User: How can a nanobody cover a patch where greasy leucine, methionine and isoleucine side chains lie among charged and amide groups that need polar partners? The target is the HTH LytTR-type domain-containing protein from Catenibacterium.

Target sequence: MERKLRTTFIVTPTHTYSTSEKLEDLLKRLGETFAMPHRSYIINLKMVQEITKDSALLVDGTSIPISRSYYKTLKDQINNLIP

Starting nanobody: QVQLQESGGGLVQAGGSLRLSCAASGYIYGINATAWYRQAPGKEREFVAAIDSDGDTLYADSVKGRFTISRDNAKNTVYLQMNSLKPEDTAVYYCAAYWLTGSRGYTYWGQGTQVTVSS

In silico complex, binder last:
Amino acid sequence: MERKLRTTFIVTPTHTYSTSEKLEDLLKRLGETFAMPHRSYIINLKMVQEITKDSALLVDGTSIPISRSYYKTLKDQINNLIP
Amino acid sequence: QVQLQESGGGLVQAGGSLRLSCAASGYIYGINATAWYRQAPGKEREFVAAIDSDGDTLYADSVKGRFTISRDNAKNTVYLQMNSLKPEDTAVYYCAAYWLTGSRGYTYWGQGTQVTVSS
Repeated sequence: MERKLRTTFIVTPTHTYSTSEKLEDLLKRLGETFAMPHRSYIINLKMVQEITKDSALLVDGTSIPISRSYYKTLKDQINNLIP
Repeated sequence: QVQLQESGGGLVQAGGSLRLSCAASGYIYGINATAWYRQAPGKEREFVAAIDSDGDTLYADSVKGRFTISRDNAKNTVYLQMNSLKPEDTAVYYCAAYWLTGSRGYTYWGQGTQVTVSS
């Protein structure tokens, strides 16, 4: 857990971490500045450079897909982080 | 608005060390990170390291183990400690501050500081 909190969390499915249930449980522990843009990824919103309709560009140039079913929730989450 | 000022660049022999500073003035409202990028003559700008407001860090593979990014919140300053410098590290180093409000991302750039590593 501590190592994941000290890095940008980009988690891809592997044979060890293959279910979205595990990512959703992990997300609950990470706090409100983390989000799932896609069933296979958790991202650190603080490290996001740009959000488009179908992707999130991270500060290191990594592009993460945003699935259609996650887009509204992601946008609402970002809006709620700014008073 | 936010203004960023880099300092600490210079000429150093290979194997030496430098510490870069990125001092921010102004107020960033919302979630944010600060990152360092570098650009050598004739090359594309490349990511070096980033640190967010919670202290989580990210490094390019080419600098892992040699560079350390850190934050002093009291001084609103981000540092890049560069050890074991190589001639390949020669570049202009830029800091950038990122923040997100709604779906809009905002980026503020410093003017850059030259790092030259002689062999």

Model: Every structure and binding outcome here is predicted from modelled complexes, with nothing measured. Numbering runs sequentially along each chain.

Initially, binder Asp52 and Asp54 in CDR2 form salt bridges with target Lys46, while binder Ala50 rests on target Met47. Framework Tyr37 and Phe47 meet target Val59, and CDR1 and CDR3 reach the hydrophobic residues around target Ile82.

User: What does Ser53→Leu + Leu58→Tyr + Gly102→Asn + Ser103→Gly do to the binder?

Model: Predicted affinity falls sharply. Binder Leu58 originally lies against target Asp60, and binder Ser103 hydrogen-bonds to target Lys75. Tyrosine adds bulk and glycine removes a hydroxyl, but the mutant has no reliable pose to show which matters.

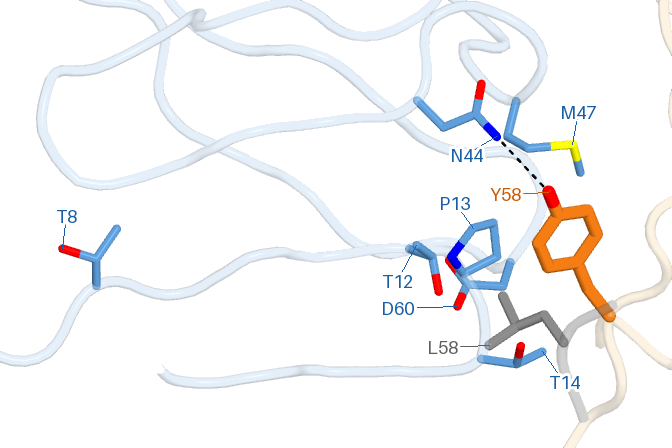
Leu58→Tyr near target Met47 and Asp60, with the old side chain gray, the new orange and target residues blue. Each close-up shows one of several predicted models, with close polar atoms joined by dashes; the text counts only contacts that most of the models share.

User: And Ile51→Phe + Ser103→Tyr?

Model: This is expected to be a much weaker binder. Ile51 in CDR2 only grazes target Met47, while Ser103 in CDR3 sits against target Lys75. The rings may not fit, though their placement is uncertain.

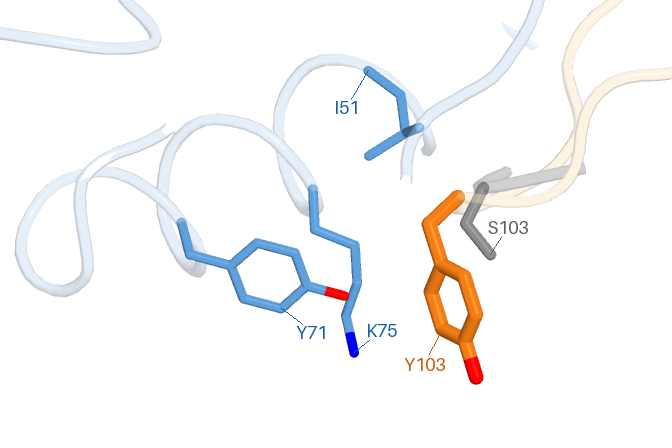
Ser103→Tyr beside target Tyr71 and Lys75.

User: What about Ile31→Trp + Thr101→Leu + Ser103→Arg + Thr107→Asn?

Model: The predicted effect is strongly negative. Binder Ile31 normally nestles against target Leu45, Lys46 and Leu81. Tryptophan could crowd them, and arginine could repel target Lys75, but no dependable complex emerges to check either idea.

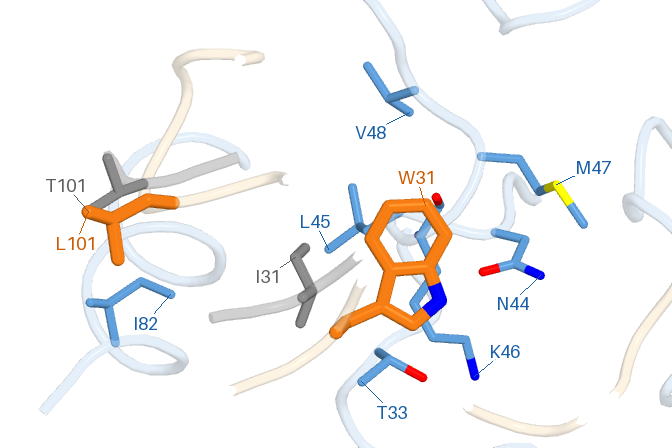
Ile31→Trp + Thr101→Leu overlaid on the earlier pose, near target Leu45, Lys46 and Ile82.

User: How does Asp52→Arg + Tyr98→Leu fare?

Model: The modelled interaction gets far weaker. Binder Asp52 engages target Asn44 and Lys46, so arginine would replace attraction to the lysine with repulsion. Leucine removes the ring covering target Gln49 and Val59. Either could explain why the mutant finds no convincing pose.

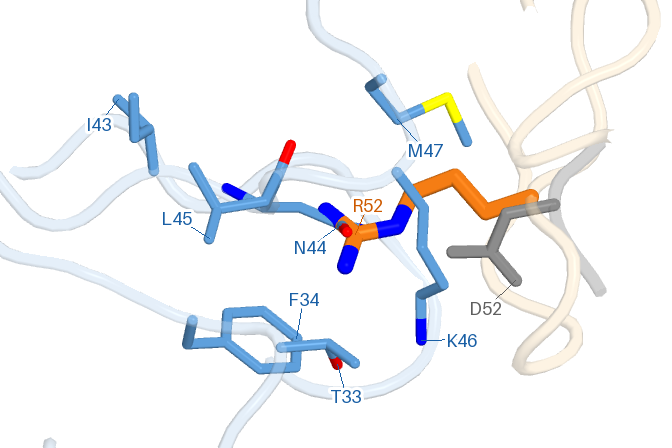
Asp52→Arg superimposed on the earlier pose, beside target Asn44, Lys46 and Met47.

User: What happens with Ile31→Tyr + Asp52→Glu?

Model: Predicted affinity drops steeply. Glutamate keeps the charge, but its extra methylene may misalign it with target Asn44 and Lys46. Tyrosine might also crowd target Leu45. The new contacts are unresolved.

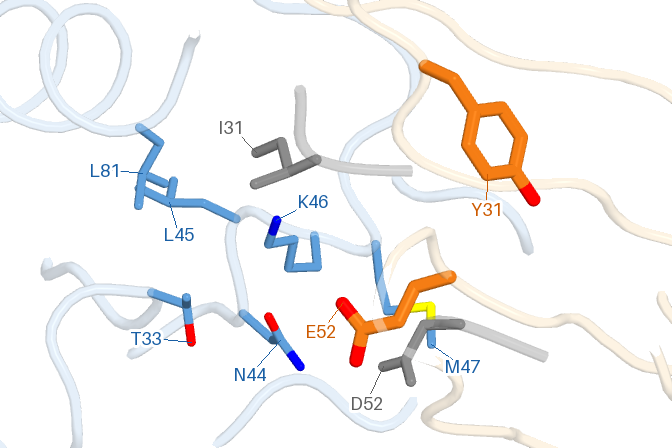
Ile31→Tyr + Asp52→Glu around target Asn44, Leu45 and Lys46.

User: And Tyr29→His + Leu58→Phe + Ser103→Arg + Gly105→Asn?

Model: The combination is computed to be unfavorable, so the starting design remains the current lead. Binder Tyr29 leans on target Ile82, which a smaller, more polar histidine may cover less well. Without a trustworthy pose, the cause stays open.

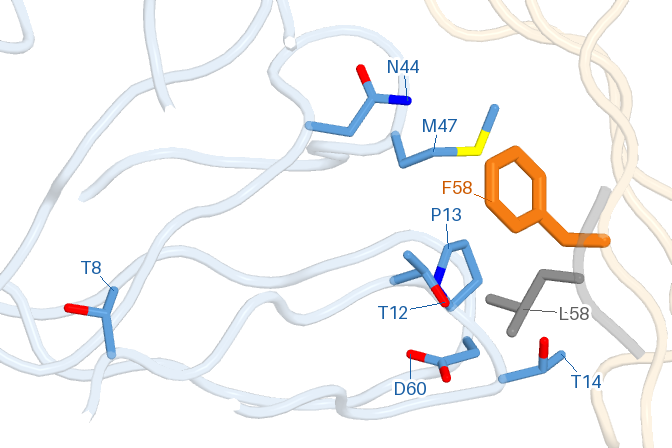
Leu58→Phe near target Met47 and Asp60.

User: What does Leu100→Trp do?

Model: Predicted affinity rises, making this the current lead. The CDR3 leucine touches target Val48 and Ile78. Tryptophan lies against target Val48 and Ile82 and hydrogen-bonds to the Val48 backbone. Its indole offers a broad nonpolar face and an NH donor, which plausibly suit a greasy patch with accessible backbone.

Elsewhere, binder Asn32 gains contact with target Lys46, binder Ile31 loses its packing against target Lys46 and Leu81, and binder Ser103 no longer rests against target Lys75.

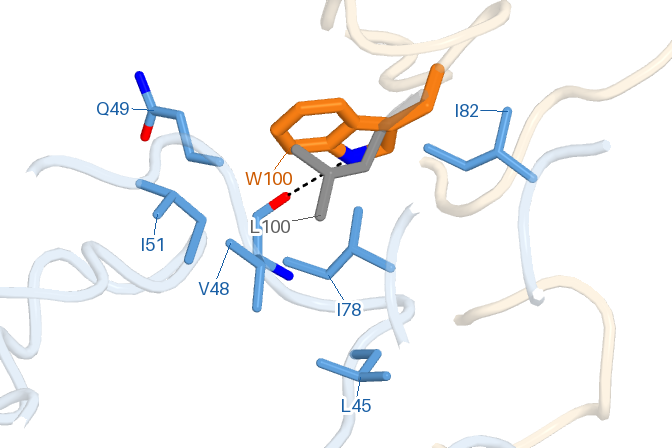
Leu100→Trp among target Val48, Ile78 and Ile82.

User: What about Asp52→Asn + Asp56→Asn + Leu58→Asn + Gly102→Arg?

Model: A much weaker binder is expected. Binder Asp56 and Gly102 make only glancing contacts, whereas Asp52 and Leu58 sit directly against the target. Removing the charge beside target Lys46 is a plausible cause, although the mutant cannot be placed reliably.

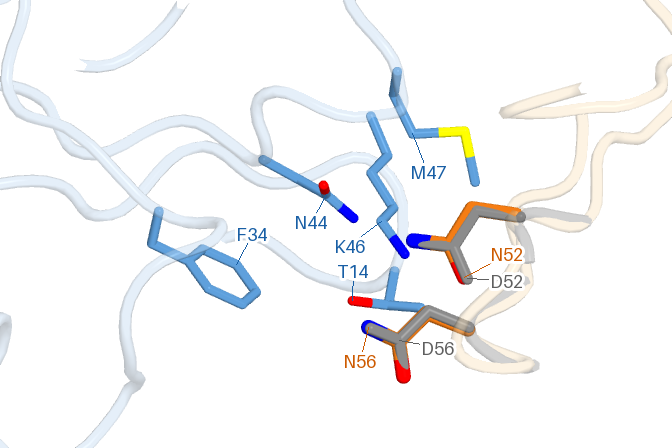
Asp52→Asn + Asp56→Asn laid over the earlier pose, near target Phe34, Asn44 and Lys46.

User: And Asn32→Tyr + Asp52→Tyr + Leu58→Val + Tyr98→Leu?

Model: This is computed to be highly unfavorable. Bulky rings replace small polar neighbors of target Lys46, while the side chains meeting target Asp60 and Val59 shrink. Both crowding and lost packing are possible, with no credible pose to separate them.

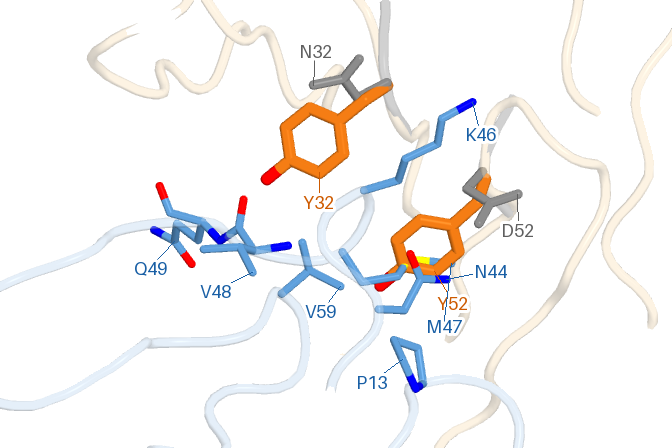
Asn32→Tyr + Asp52→Tyr overlaid on the earlier pose, around target Asn44, Lys46 and Met47.

User: How does Asp56→Asn + Trp99→Glu + Gly102→Arg + Gly105→Ala fare?

Model: The modelled interaction gets stronger, and this becomes the current lead. Binder Asn56 settles against target Phe34, which aspartate only brushes. Binder Ala105 touches target Gln49 and forms a backbone-to-backbone hydrogen bond with it, where glycine has no steady contact. Binder Leu58 also gains target Met47. Binder position 99 still lacks a steady partner and 102 remains marginal, but no substitution can be credited alone.

Asp56→Asn and Gly102→Arg are tolerated here, which points toward Asp52→Asn or Leu58→Asn as the trouble in their earlier combination.

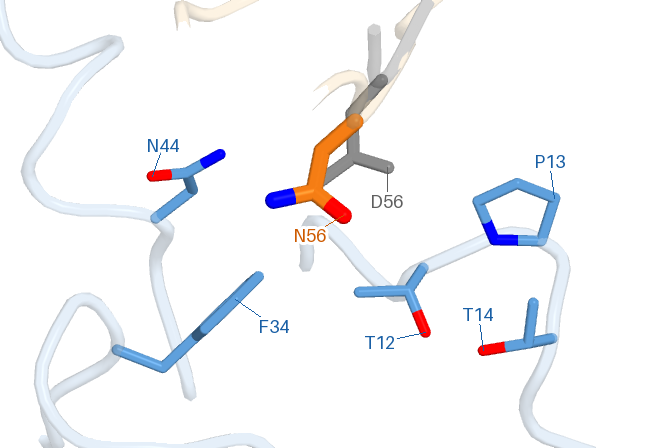
Asp56→Asn beside target Phe34 and Asn44.

User: What happens with Asn32→Asp + Arg104→Gly?

Model: The predicted effect is positive, and both join the current lead. Binder residue 32 stays against target Lys46, now with a complementary charge. Glycine gives up a faint contact with target Gln49 and may let CDR3 adjust. Binder Trp100 gains a hydrogen bond to the target Leu45 backbone, while binder Ala105 loses its packing against target Gln49. Either substitution could be responsible.

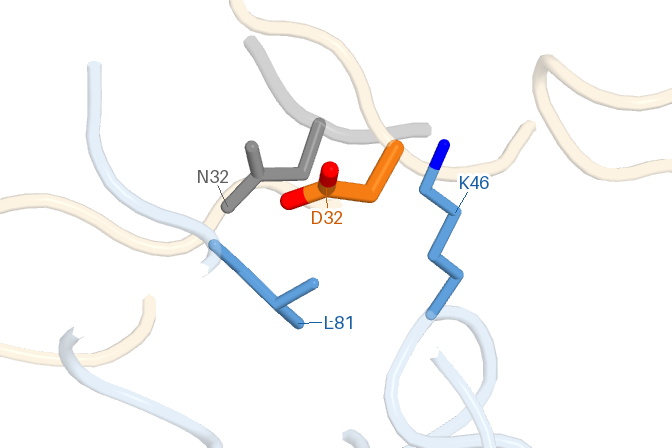
Asn32→Asp near target Lys46 and Leu81.

User: And Trp100→Glu?

Model: Predicted affinity falls dramatically. In the current lead, this tryptophan spans target Val48, Ile51, Ile78 and Ile82 while bonding to the Leu45 backbone. Glutamate yields no reliable pose, probably because it brings charge to a hydrophobic patch and lacks the indole's donor.

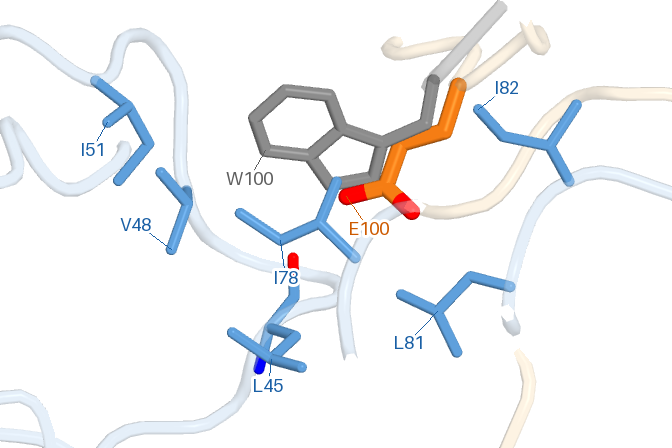
Trp100→Glu superimposed on the earlier pose, among target Leu45, Val48, Ile78 and Ile82.

User: What about Ala50→Tyr + Ser53→Arg?

Model: The modelled interaction weakens greatly. Binder Ala50 fits against target Met47, and binder Ser53 now hydrogen-bonds to target Lys46. Tyrosine may be too large and arginine may repel the lysine, though the resulting geometry is uncertain.

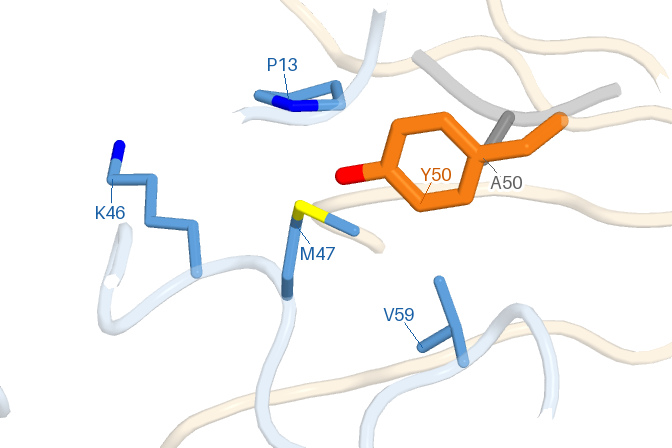
Ala50→Tyr near target Met47 and Val59.

User: What does Asp32→Glu + Asn56→Pro do?

Model: The pair is computed to be strongly unfavorable. Binder Glu32 keeps the contact with target Lys46 and even adds a salt bridge. Proline loses asparagine's now faint contacts with target Phe34 and Asn44, and the pose shifts. The contacts alone do not explain the decline; proline may distort CDR2.

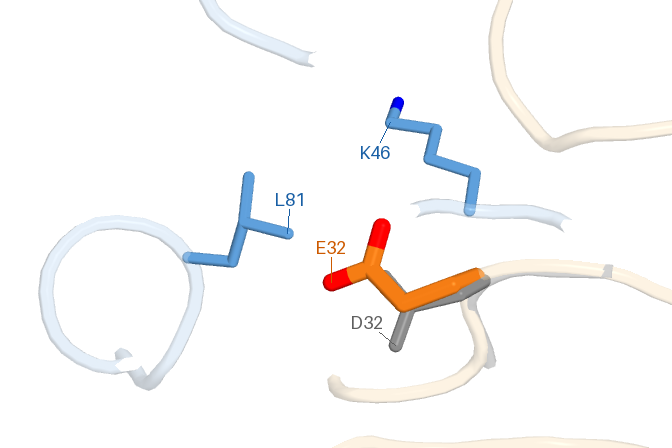
Asp32→Glu beside target Lys46 and Leu81.

User: And Ile51→Thr + Trp100→Tyr?

Model: This is expected to be a weaker binder. Tyrosine keeps the hydrogen bond to the target Leu45 backbone and the contacts with target Ile78 and Ile82, but trades packing against target Val48 and Ile51 for Leu45 and Leu81. It may fill the patch less well. Binder residue 51 skims target Met47 either way, though threonine could also contribute.

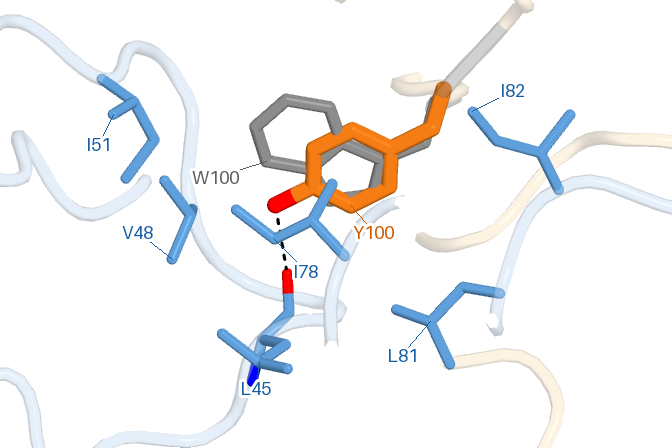
Trp100→Tyr among target Leu45, Val48, Ile51 and Ile82.

User: How does Asp52→Glu + Tyr98→Phe + Ala105→Arg + Thr107→Asn fare?

Model: Predicted affinity falls a long way. Binder Tyr98, Ala105 and Thr107 all border target Gln49, and binder Asp52 hydrogen-bonds to target Asn44. No clear pose emerges, but a second decline involving Asp52→Glu suggests that length matters there.

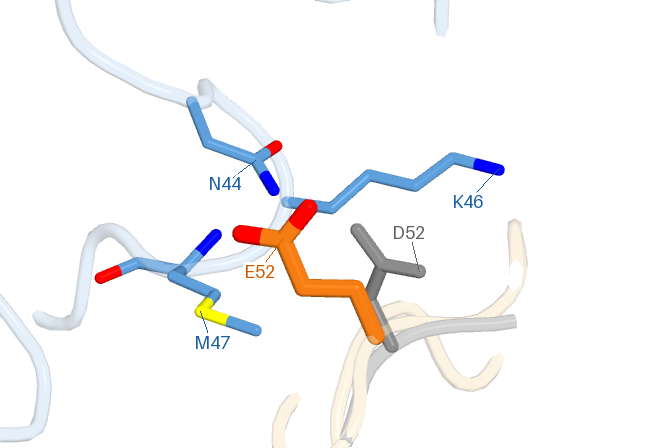
Asp52→Glu laid over the earlier pose, beside target Asn44, Lys46 and Met47.

User: Which design is best overall, and what does this target want?

Model: The best carries Asn32→Asp + Asp56→Asn + Trp99→Glu + Leu100→Trp + Gly102→Arg + Arg104→Gly + Gly105→Ala. It is expected to be a far stronger binder than the start, with a confidently modelled interface in which binder Arg102 also hydrogen-bonds to the target Pro83 backbone.

Final sequence: QVQLQESGGGLVQAGGSLRLSCAASGYIYGIDATAWYRQAPGKEREFVAAIDSDGNTLYADSVKGRFTISRDNAKNTVYLQMNSLKPEDTAVYYCAAYEWTRSGAYTYWGQGTQVTVSS

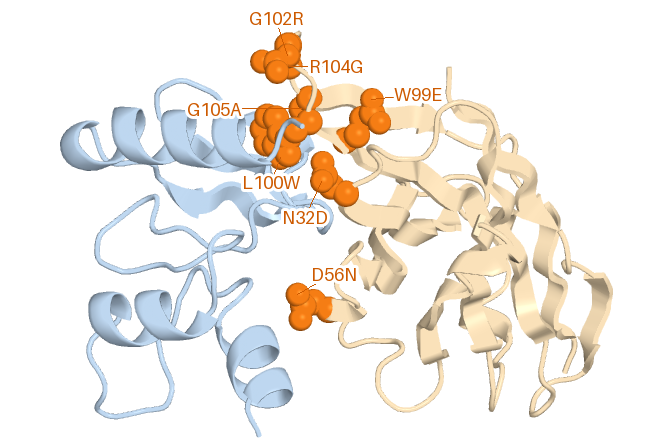
The final complex, with the target pale blue, the binder pale orange and side chains changed from the start as orange spheres.

The predictions favor a large aromatic hydrogen-bond donor at binder position 100, covering target Val48, Ile51, Ile78 and Ile82. Tryptophan there is the only gain traced to a single substitution. Around target Lys46 and Asn44, they favor short acidic or polar side chains: binder Asp32, Asp52, Ser53 and Asp54. They also support keeping small Ala50 and aliphatic Leu58 against target Met47, and the binder's aromatic Tyr37, Phe47 and Tyr98 around target Val59, although the first two aromatics are never varied.

The clearest thing to avoid is a negative charge at binder position 100. Less certainly, because the evidence comes from combined substitutions, the predictions disfavor replacing binder Asp52, Leu58 or Tyr98, adding bulk or positive charge beside target Lys46 and Met47, and placing proline at binder position 56.